The target is a bacterial ATP-binding protein, possibly a single domain of it.

Target sequence: MTVSLADVLIHIDETLSAEDRSDVEGLLRDVEGVVSVHNPEDRPHLTLVGYRPDVTDAGTLLQGIRAKGVHAQMVGL

Starting antibody Fv, with heavy and light chains each numbered sequentially: VH: QVQLVQSGAEVKKPGASVKVSCKASGYTSTINSIHWVRQAPGQGLEWMGYIQLQSGRTKYNEKFRGKATMTSDTSASTAYMELSSLRSDDTAVYYCARMDHSIDGMDYWGQGTTVTVSS VL: DIVMTQSPSTLSASVGDRVTITCKASQDGIGLMAWYQQKPGKAPKLLISDNSNLQSGVPSRFSGSGSGTEFTLTISSLQPDDFATYFCQQIFLFILTFGQGTKLEIK

Predicted structure:
């Protein structure tokens, strides 16, 4: 059986504290179907999320981030 | 059906502490936070903070940092809030509420726990 | 921090009236406004999320609108069940803030 994997790149406009950044990353890692979360130190406004599209979707991930009161959007995928 | 059940009413003296529980049951989404909201007699709603049940991550309203401590027991699907060094102005109803991040709102609320602090 | 200011604080109205409650934010937030109804002795009930998304089981006479710093909750034809206190709520940079509430009373 073939497992489908997808990526989404999410841009957050705000500059987050380390605590708030960790909260966002933890939120995403807790979503069923998310397999990886990466925020490069040299790209602090970008978060790359790997996920199973049969379990979740990019819109759900984006809405979870926006629910923290930040401006976020998908970029380039 | 999602349901939040809180521990019963408490009467405390100044200087004591109290720990309120909030047990979640039923199906929940994979993105959940439990928010604590207080309401003093005759007053409005005041947000105290949240805890993410799975990770234990917290965020506090700075007014309540040091007064309130939020914890969770994931295996019991239960959030806790402890209030320390109680004063008479801590008398209030304390609610827990679930925020489902997919709808951007607190869609399920506990019944409230009345904490009365009197000398 | 964002301060949410509701107006009016108290509103007297009759069954069948159209009523509007306004919530103003002190700053331009991200526009994720929620509205709650609370009856005496009961927990709040979510009516509207994301400014205008009516929750399941909420009568269609309730509606929300607004953007930027000004948001409204409207009840198009007031019913006896609608006499309650209403709160707005917004989130900004991980912090939730409620408005002070609007008590809707029978005239």
């Amino acid at each position: 059986m073939t497992v489908s994997l997808a990526d989404v790149l999410i841009h957050i406009d705000e500059t987050l504290s380390a605590e708030d950044r960790s909260d966002v990353e933890g939120l995403l890692r807790d979503v069923e179907g998310v397999v990886s979360v990466h925020n490069p130190e040299d790209r602090p406004h970008l978060t790359l999320v790997g996920y199973r599209p049969d379990v979740t979707d990019a819109g759900t991930l984006l809405q979870g981030i926006r629910a923290k009161g930040v401006h976020a959007q998908m970029v380039g995928l | 059906q999602v349901q939040l059940v809180q521990s019963g009413a408490e009467v405390k003296k100044p200087g004591a502490s109290v720990k309120v529980s909030c047990k979640a049951s039923g199906y929940t989404s994979t993105i959940n936070s439990i928010h604590w909201v207080r309401q003093a007699p005759g007053q409005g709603l005041e947000w105290m903070g949240y805890i993410q049940l799975q990770s234990g991550r917290t965020k506090y309203n700075e007014k309540f940092r040091g007064k309130a401590t939020m914890t969770s027991d994931t295996s019991a699907s239960t959030a806790y809030m402890e209030l320390s060094s109680l004063r008479s102005d801590d008398t209030a109803v304390y609610y827990c509420a679930r925020m489902d991040h997919s709808i951007d709102g607190m869609d399920y609320w506990g019944q409230g726990t009345t904490v009365t602090v009197s000398s | 921090d964002i301060v949410m200011t509701q107006s009016p604080s108290t509103l007297s109205a009759s069954v069948g009236d159209r009523v509007t409650i306004t919530c103003k934010a002190s700053q331009d937030g991200i526009g994720l406004m929620a509205w709650y109804q609370q009856k005496p002795g009961k927990a709040p009930k979510l009516l509207i999320s994301d400014n205008s998304n009516l929750q399941s089981g909420v009568p269609s006479r309730f509606s929300g609108s607004g953007s930027g710093t000004e948001f409204t909750l409207t009840i198009s034809s007031l019913q006896p069940d609608d006499f309650a206190t209403y709160f707005c709520q917004q989130i900004f940079l991980f912090i939730l803030t409620f408005g002070q509430g609007t008590k809707l009373e029978i005239k």

Every structure and outcome here is a computed prediction, not a laboratory measurement.

## Candidate 1

According to the prediction, changing light leucine 93 to isoleucine leaves binding about the same, so the starting design remains the current lead. Both residues rest against target Glu14 and share a backbone hydrogen bond with target Gly69, which probably depends little on side-chain branching.

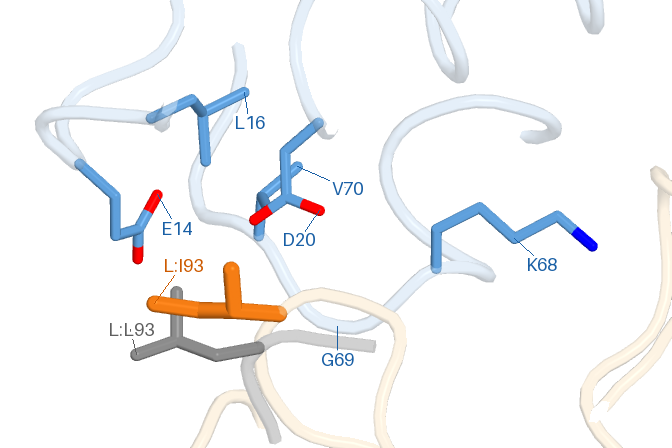
Light leucine 93 (gray) to isoleucine (orange), with target residues including Glu14 and Gly69 in blue. In every panel, a dashed line is a polar contact in that particular model; the text counts only contacts that most of the models share.

## Candidate 2

The consequence of changing light phenylalanine 94 to glutamate is much weaker predicted binding. Phe94 lies against target Leu16, Asp20, Asp23, Val24 and Lys68, and its backbone bonds to that of Lys68. The variant cannot be placed reliably, plausibly because it trades aromatic packing for a negative charge beside two aspartates.

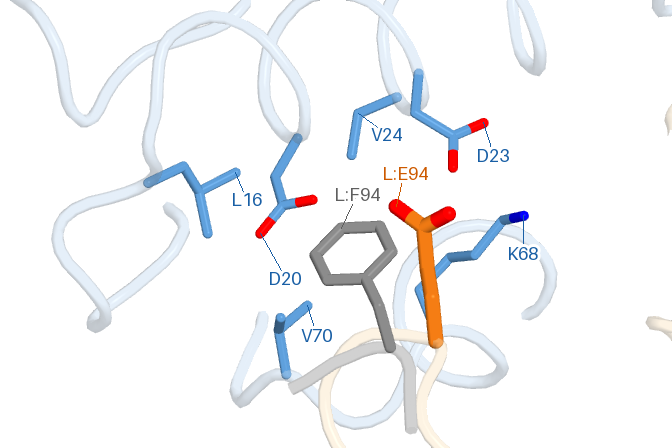
Light phenylalanine 94 to glutamate, overlaid on the earlier pose, with target Asp20, Asp23 and Val24.

## Candidate 3

For light phenylalanine 94 to aspartate, the computed call is greatly weakened binding. Again no dependable pose emerges. Both acids fare badly, suggesting that this site needs nonpolar bulk.

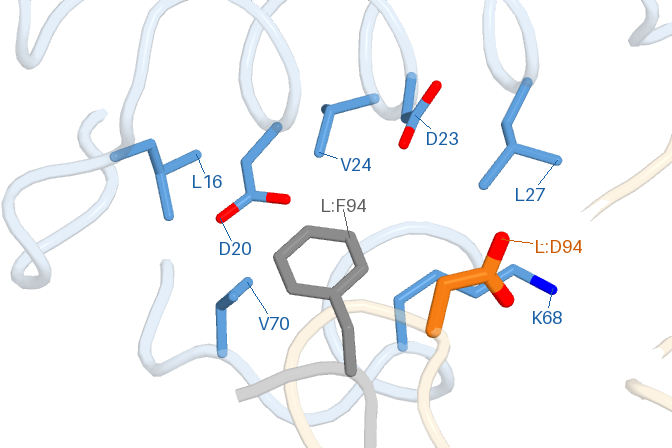
Light phenylalanine 94 to aspartate, with target Asp20, Asp23 and Val24.

## Candidate 4

With heavy glutamine 52 to leucine, predicted affinity is essentially flat. Heavy Gln52 and Tyr50 lose their hydrogen bonds to target Asp23, while the leucine meets target Leu27. Hydrophobic contact may offset the polar losses.

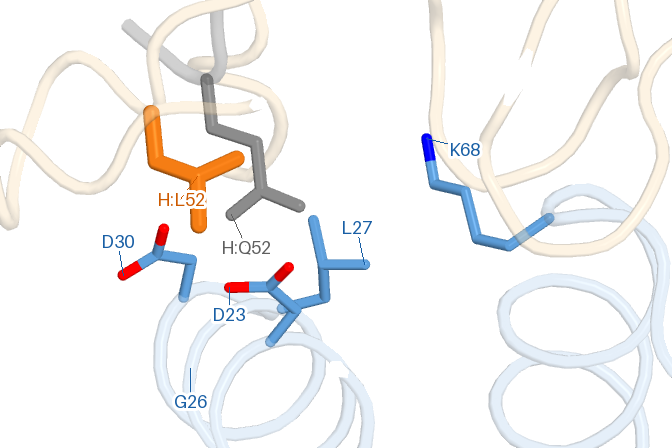
Heavy glutamine 52 to leucine, with target Asp23 and Leu27.

## Candidate 5

Heavy glutamine 52 to lysine yields a looser predicted binder than the current lead. Glutamine bonds to target Asp23, and lysine might seem a natural partner for that acid, but the variant has no reliable pose to explain the decline.

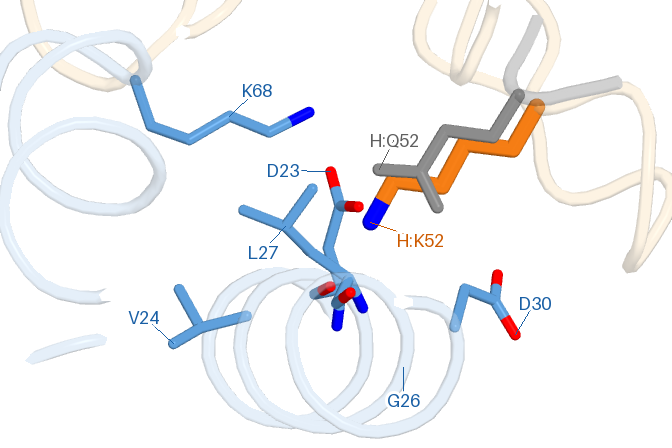
Heavy glutamine 52 to lysine, overlaid on the earlier pose, with target Asp23 and Lys68.

## Candidate 6

The light phenylalanine 92 to isoleucine variant is predicted to bind much like the current lead. Phenylalanine grazes target Gly69, and isoleucine grazes Lys68 as well. Target Asp23 loses contact with heavy Tyr50, heavy Gln52 and light Phe94, at no evident cost.

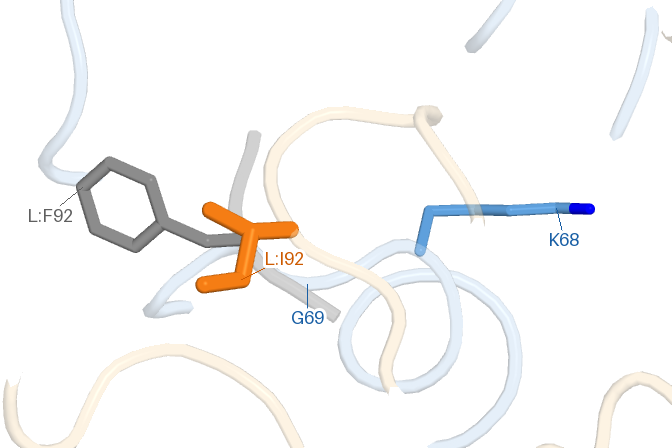
Light phenylalanine 92 to isoleucine, with target Lys68 and Gly69.

## Candidate 7

Changing light isoleucine 91 to leucine results in far weaker modelled binding. Ile91 fits against target Lys68 and Gly69, whereas the variant finds no trustworthy placement. The two side chains match in size, so branching probably matters here.

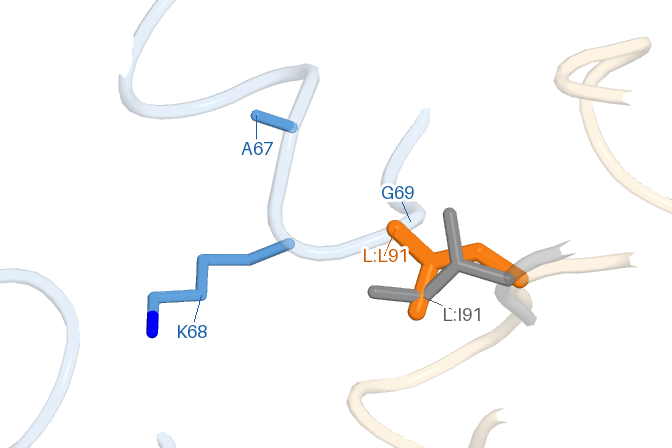
Light isoleucine 91 to leucine, with target Ala67, Lys68 and Gly69.

## Candidate 8

For heavy glutamine 52 to arginine, the call is roughly unchanged predicted binding. The hydrogen bond to target Asp23 gives way to glancing contact with target Asp23, Gly26, Leu27 and Asp30. Since arginine is tolerated, positive charge alone seems not to explain the lysine result.

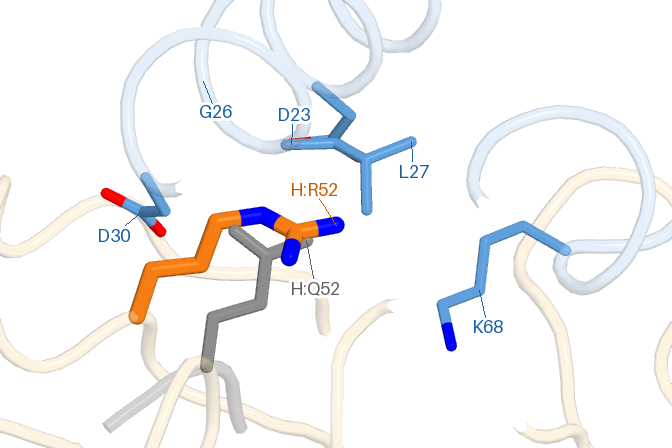
Heavy glutamine 52 to arginine, with target Asp23, Gly26, Leu27 and Asp30.

## Candidate 9

With heavy arginine 57 to histidine, predicted affinity rises, and this candidate becomes the current lead. Arginine only skims target Ser22 and Asp23, while histidine settles against Ser22. A compact ring may suit this helix surface better than a long, flexible chain.

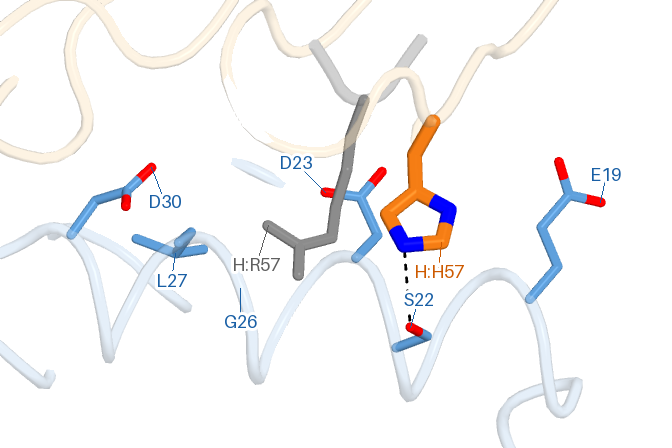
Heavy arginine 57 to histidine, with target Ser22 and Asp23.

## Candidate 10

Light isoleucine 91 to tryptophan, applied to the current lead, yields a much looser predicted binder. Ile91 now sits against target Ala67, Lys68 and Gly69, and the variant's pose is uncertain. Together with the leucine result, this suggests a site with strict shape requirements.

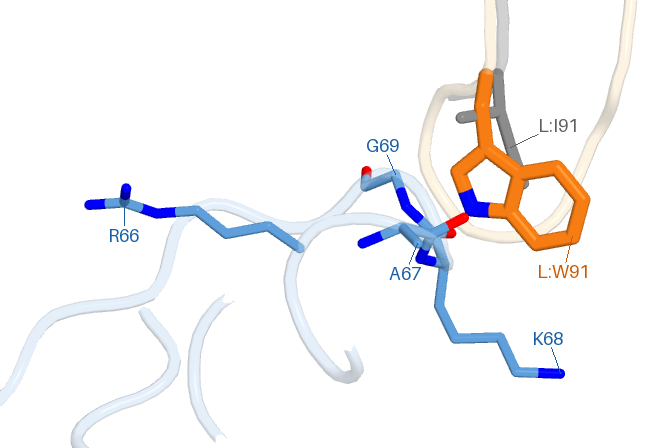
Light isoleucine 91 to tryptophan, overlaid on the earlier pose, with target Ala67, Lys68 and Gly69.

## Candidate 11

According to the prediction, the heavy aspartate 104 to glutamate variant binds about as well as the current lead. Aspartate brushes target Gln63 and Ala67, and glutamate only Ala67. Light Leu32 loses contact with target Arg66, apparently without penalty.

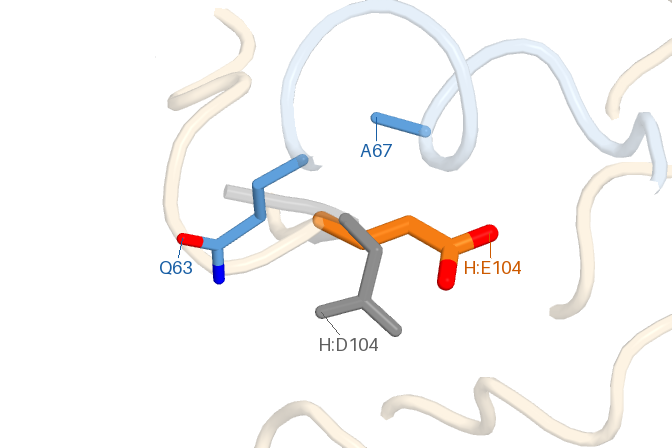
Heavy aspartate 104 to glutamate, with target Gln63 and Ala67.

## Candidate 12

The consequence of light phenylalanine 92 to tyrosine is stronger predicted binding, and the replacement is kept. Phenylalanine hardly reaches target Gly69, whereas tyrosine lies against target Glu14, an acidic neighbour that may suit its hydroxyl.

Target Lys68 gains packing from heavy Met99 and hydrogen bonds from the backbones of heavy Asp100 and His101. Heavy Gln52, light Leu32 and light Ile91 lose contacts with target Asp23, Arg66 and Gly69, respectively, so the benefit may involve a wider shift.

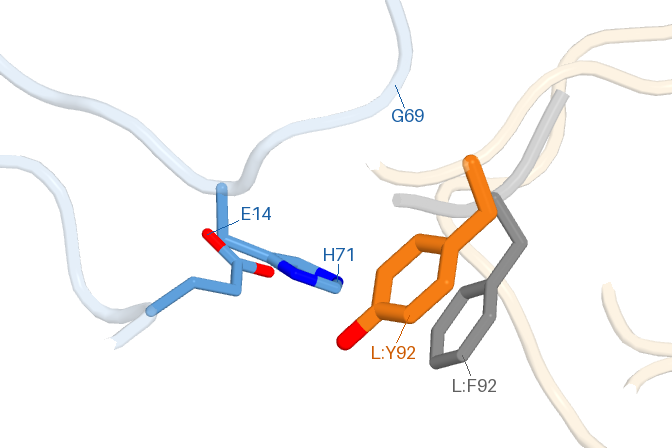
Light phenylalanine 92 to tyrosine, with target Glu14, Gly69 and His71.

## Candidate 13

For heavy asparagine 32 to tyrosine, the computed call is improved binding, making this the current lead. Asparagine grazes target Leu27 and Asp30, yet tyrosine holds no consistent contact, so the effect looks indirect.

Heavy Ile31 now meets target Leu27 and Val31, and heavy Tyr50 bonds to target Lys68. Heavy Met99 and Asp100 release Lys68, and heavy His101 leaves Val31.

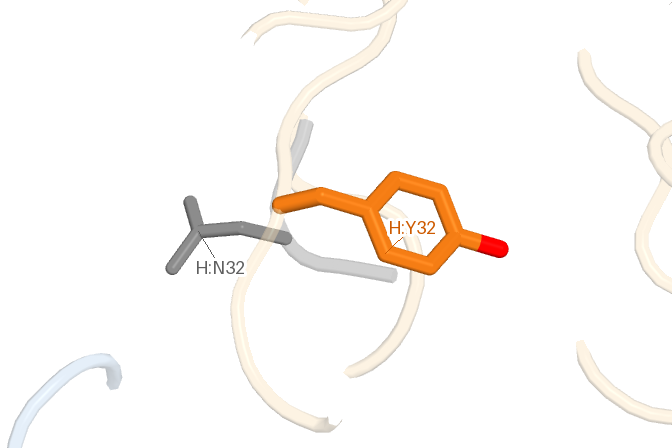
Heavy asparagine 32 to tyrosine, with the old binder overlaid on the new pose and no target residue near enough to draw.

## Candidate 14

With light tyrosine 92 to phenylalanine, predicted affinity falls, so tyrosine stays. Packing against target Glu14 fades to faint contact with target Glu14, Lys68, Gly69 and His71. Heavy Ile31, Gln52 and His101 also lose packing. Only the hydroxyl differs, which supports its value.

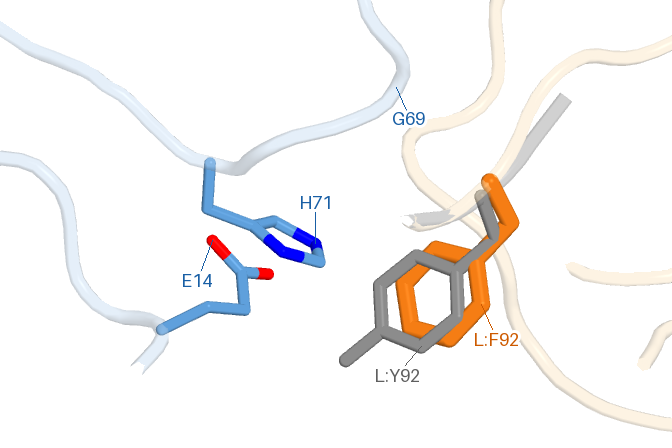
Light tyrosine 92 to phenylalanine, with target Glu14, Gly69 and His71.

## Candidate 15

Heavy methionine 99 to glutamate yields a looser predicted binder. Methionine merely brushes target Ala67, while glutamate forms a salt bridge with target Lys68. However, heavy Tyr50 and Gln52 lose their hydrogen bonds to that lysine, and heavy His101 leaves Ala67. The bridge may cost more than it supplies.

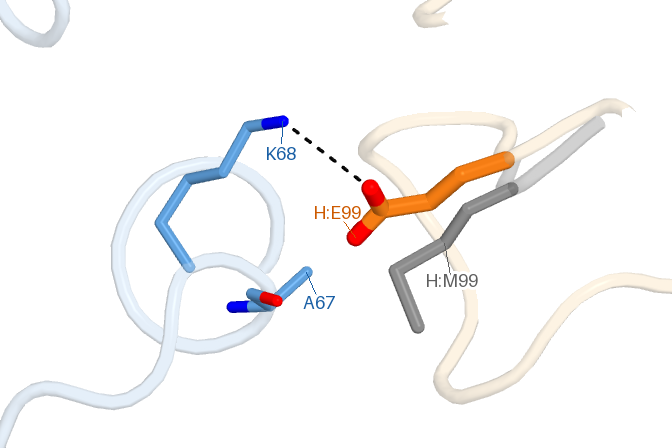
Heavy methionine 99 to glutamate, with target Ala67 and Lys68.

## Candidate 16

The heavy aspartate 100 to threonine variant is predicted to bind better and becomes the current lead. Aspartate has no stable target contact, while threonine's backbone bonds to target Lys68, perhaps because the neutral, branched residue reshapes the loop.

Heavy Tyr32 now rests on target Leu27 and Lys68, and heavy His57 bonds to target Asp23. Heavy Ile31 leaves target Leu27 and Val31, and heavy Tyr50 releases Lys68.

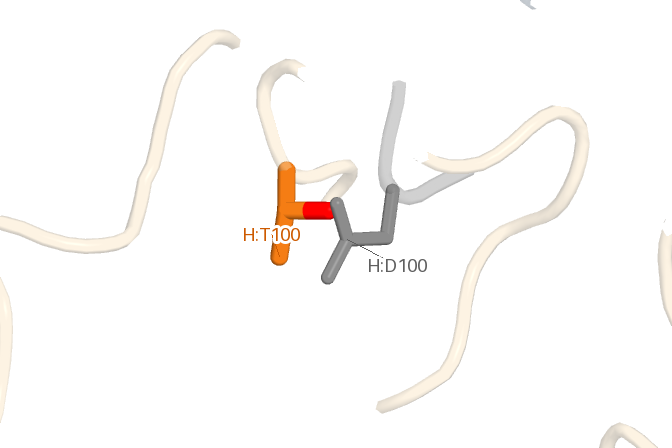
Heavy aspartate 100 to threonine, with no target residue close enough to draw.

## Candidate 17

Changing light glycine 29 to arginine results in stronger predicted binding, and the replacement is kept. Glycine makes no lasting contact, while arginine's backbone bonds to target His71, and light Ile30 comes away from target Val70. Replacing flexible glycine may steady the loop; the contacts show no role for the charge.

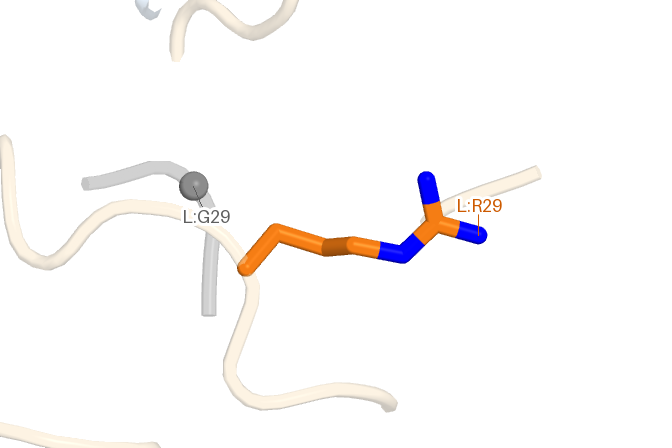
Light glycine 29 to arginine, with no target residue within drawing range.

## Final design

The best design is candidate 17, predicted to bind far better than the start. It carries the replacements that give heavy Tyr32, His57 and Thr100, and light Arg29 and Tyr92.

Final sequence: VH: QVQLVQSGAEVKKPGASVKVSCKASGYTSTIYSIHWVRQAPGQGLEWMGYIQLQSGHTKYNEKFRGKATMTSDTSASTAYMELSSLRSDDTAVYYCARMTHSIDGMDYWGQGTTVTVSS VL: DIVMTQSPSTLSASVGDRVTITCKASQDRIGLMAWYQQKPGKAPKLLISDNSNLQSGVPSRFSGSGSGTEFTLTISSLQPDDFATYFCQQIYLFILTFGQGTKLEIK

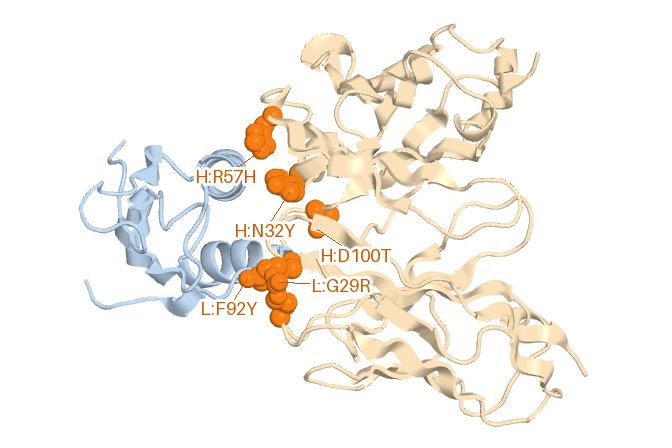
The final complex, with the target pale blue, the binder pale orange and side chains differing from the start as orange spheres.

## What the predictions favor

The modelled interface centres on target Lys68, which takes backbone hydrogen bonds from light Leu93 and Phe94 and from heavy Thr100, His101 and Ile103. On the light chain, the predictions favor isoleucine at 91, tyrosine at 92 against target Glu14, and phenylalanine at 94 against target Val24, Leu27 and Val70. Position 93 accepts leucine or isoleucine, and 29 prefers arginine to glycine.

On the heavy chain, they favor tyrosine at 32, threonine at 100 and a compact histidine at 57 beside target Ser22 and Asp23. Heavy Tyr50 and Lys59 supply polar and positive partners for the target's acidic helix, though neither is varied. Heavy 52 tolerates glutamine, leucine or arginine, and heavy 104 takes either acid.

The predictions disfavor acids at light 94, leucine or tryptophan at light 91, removing the hydroxyl of light Tyr92, lysine at heavy 52, and glutamate at heavy 99 despite its salt bridge.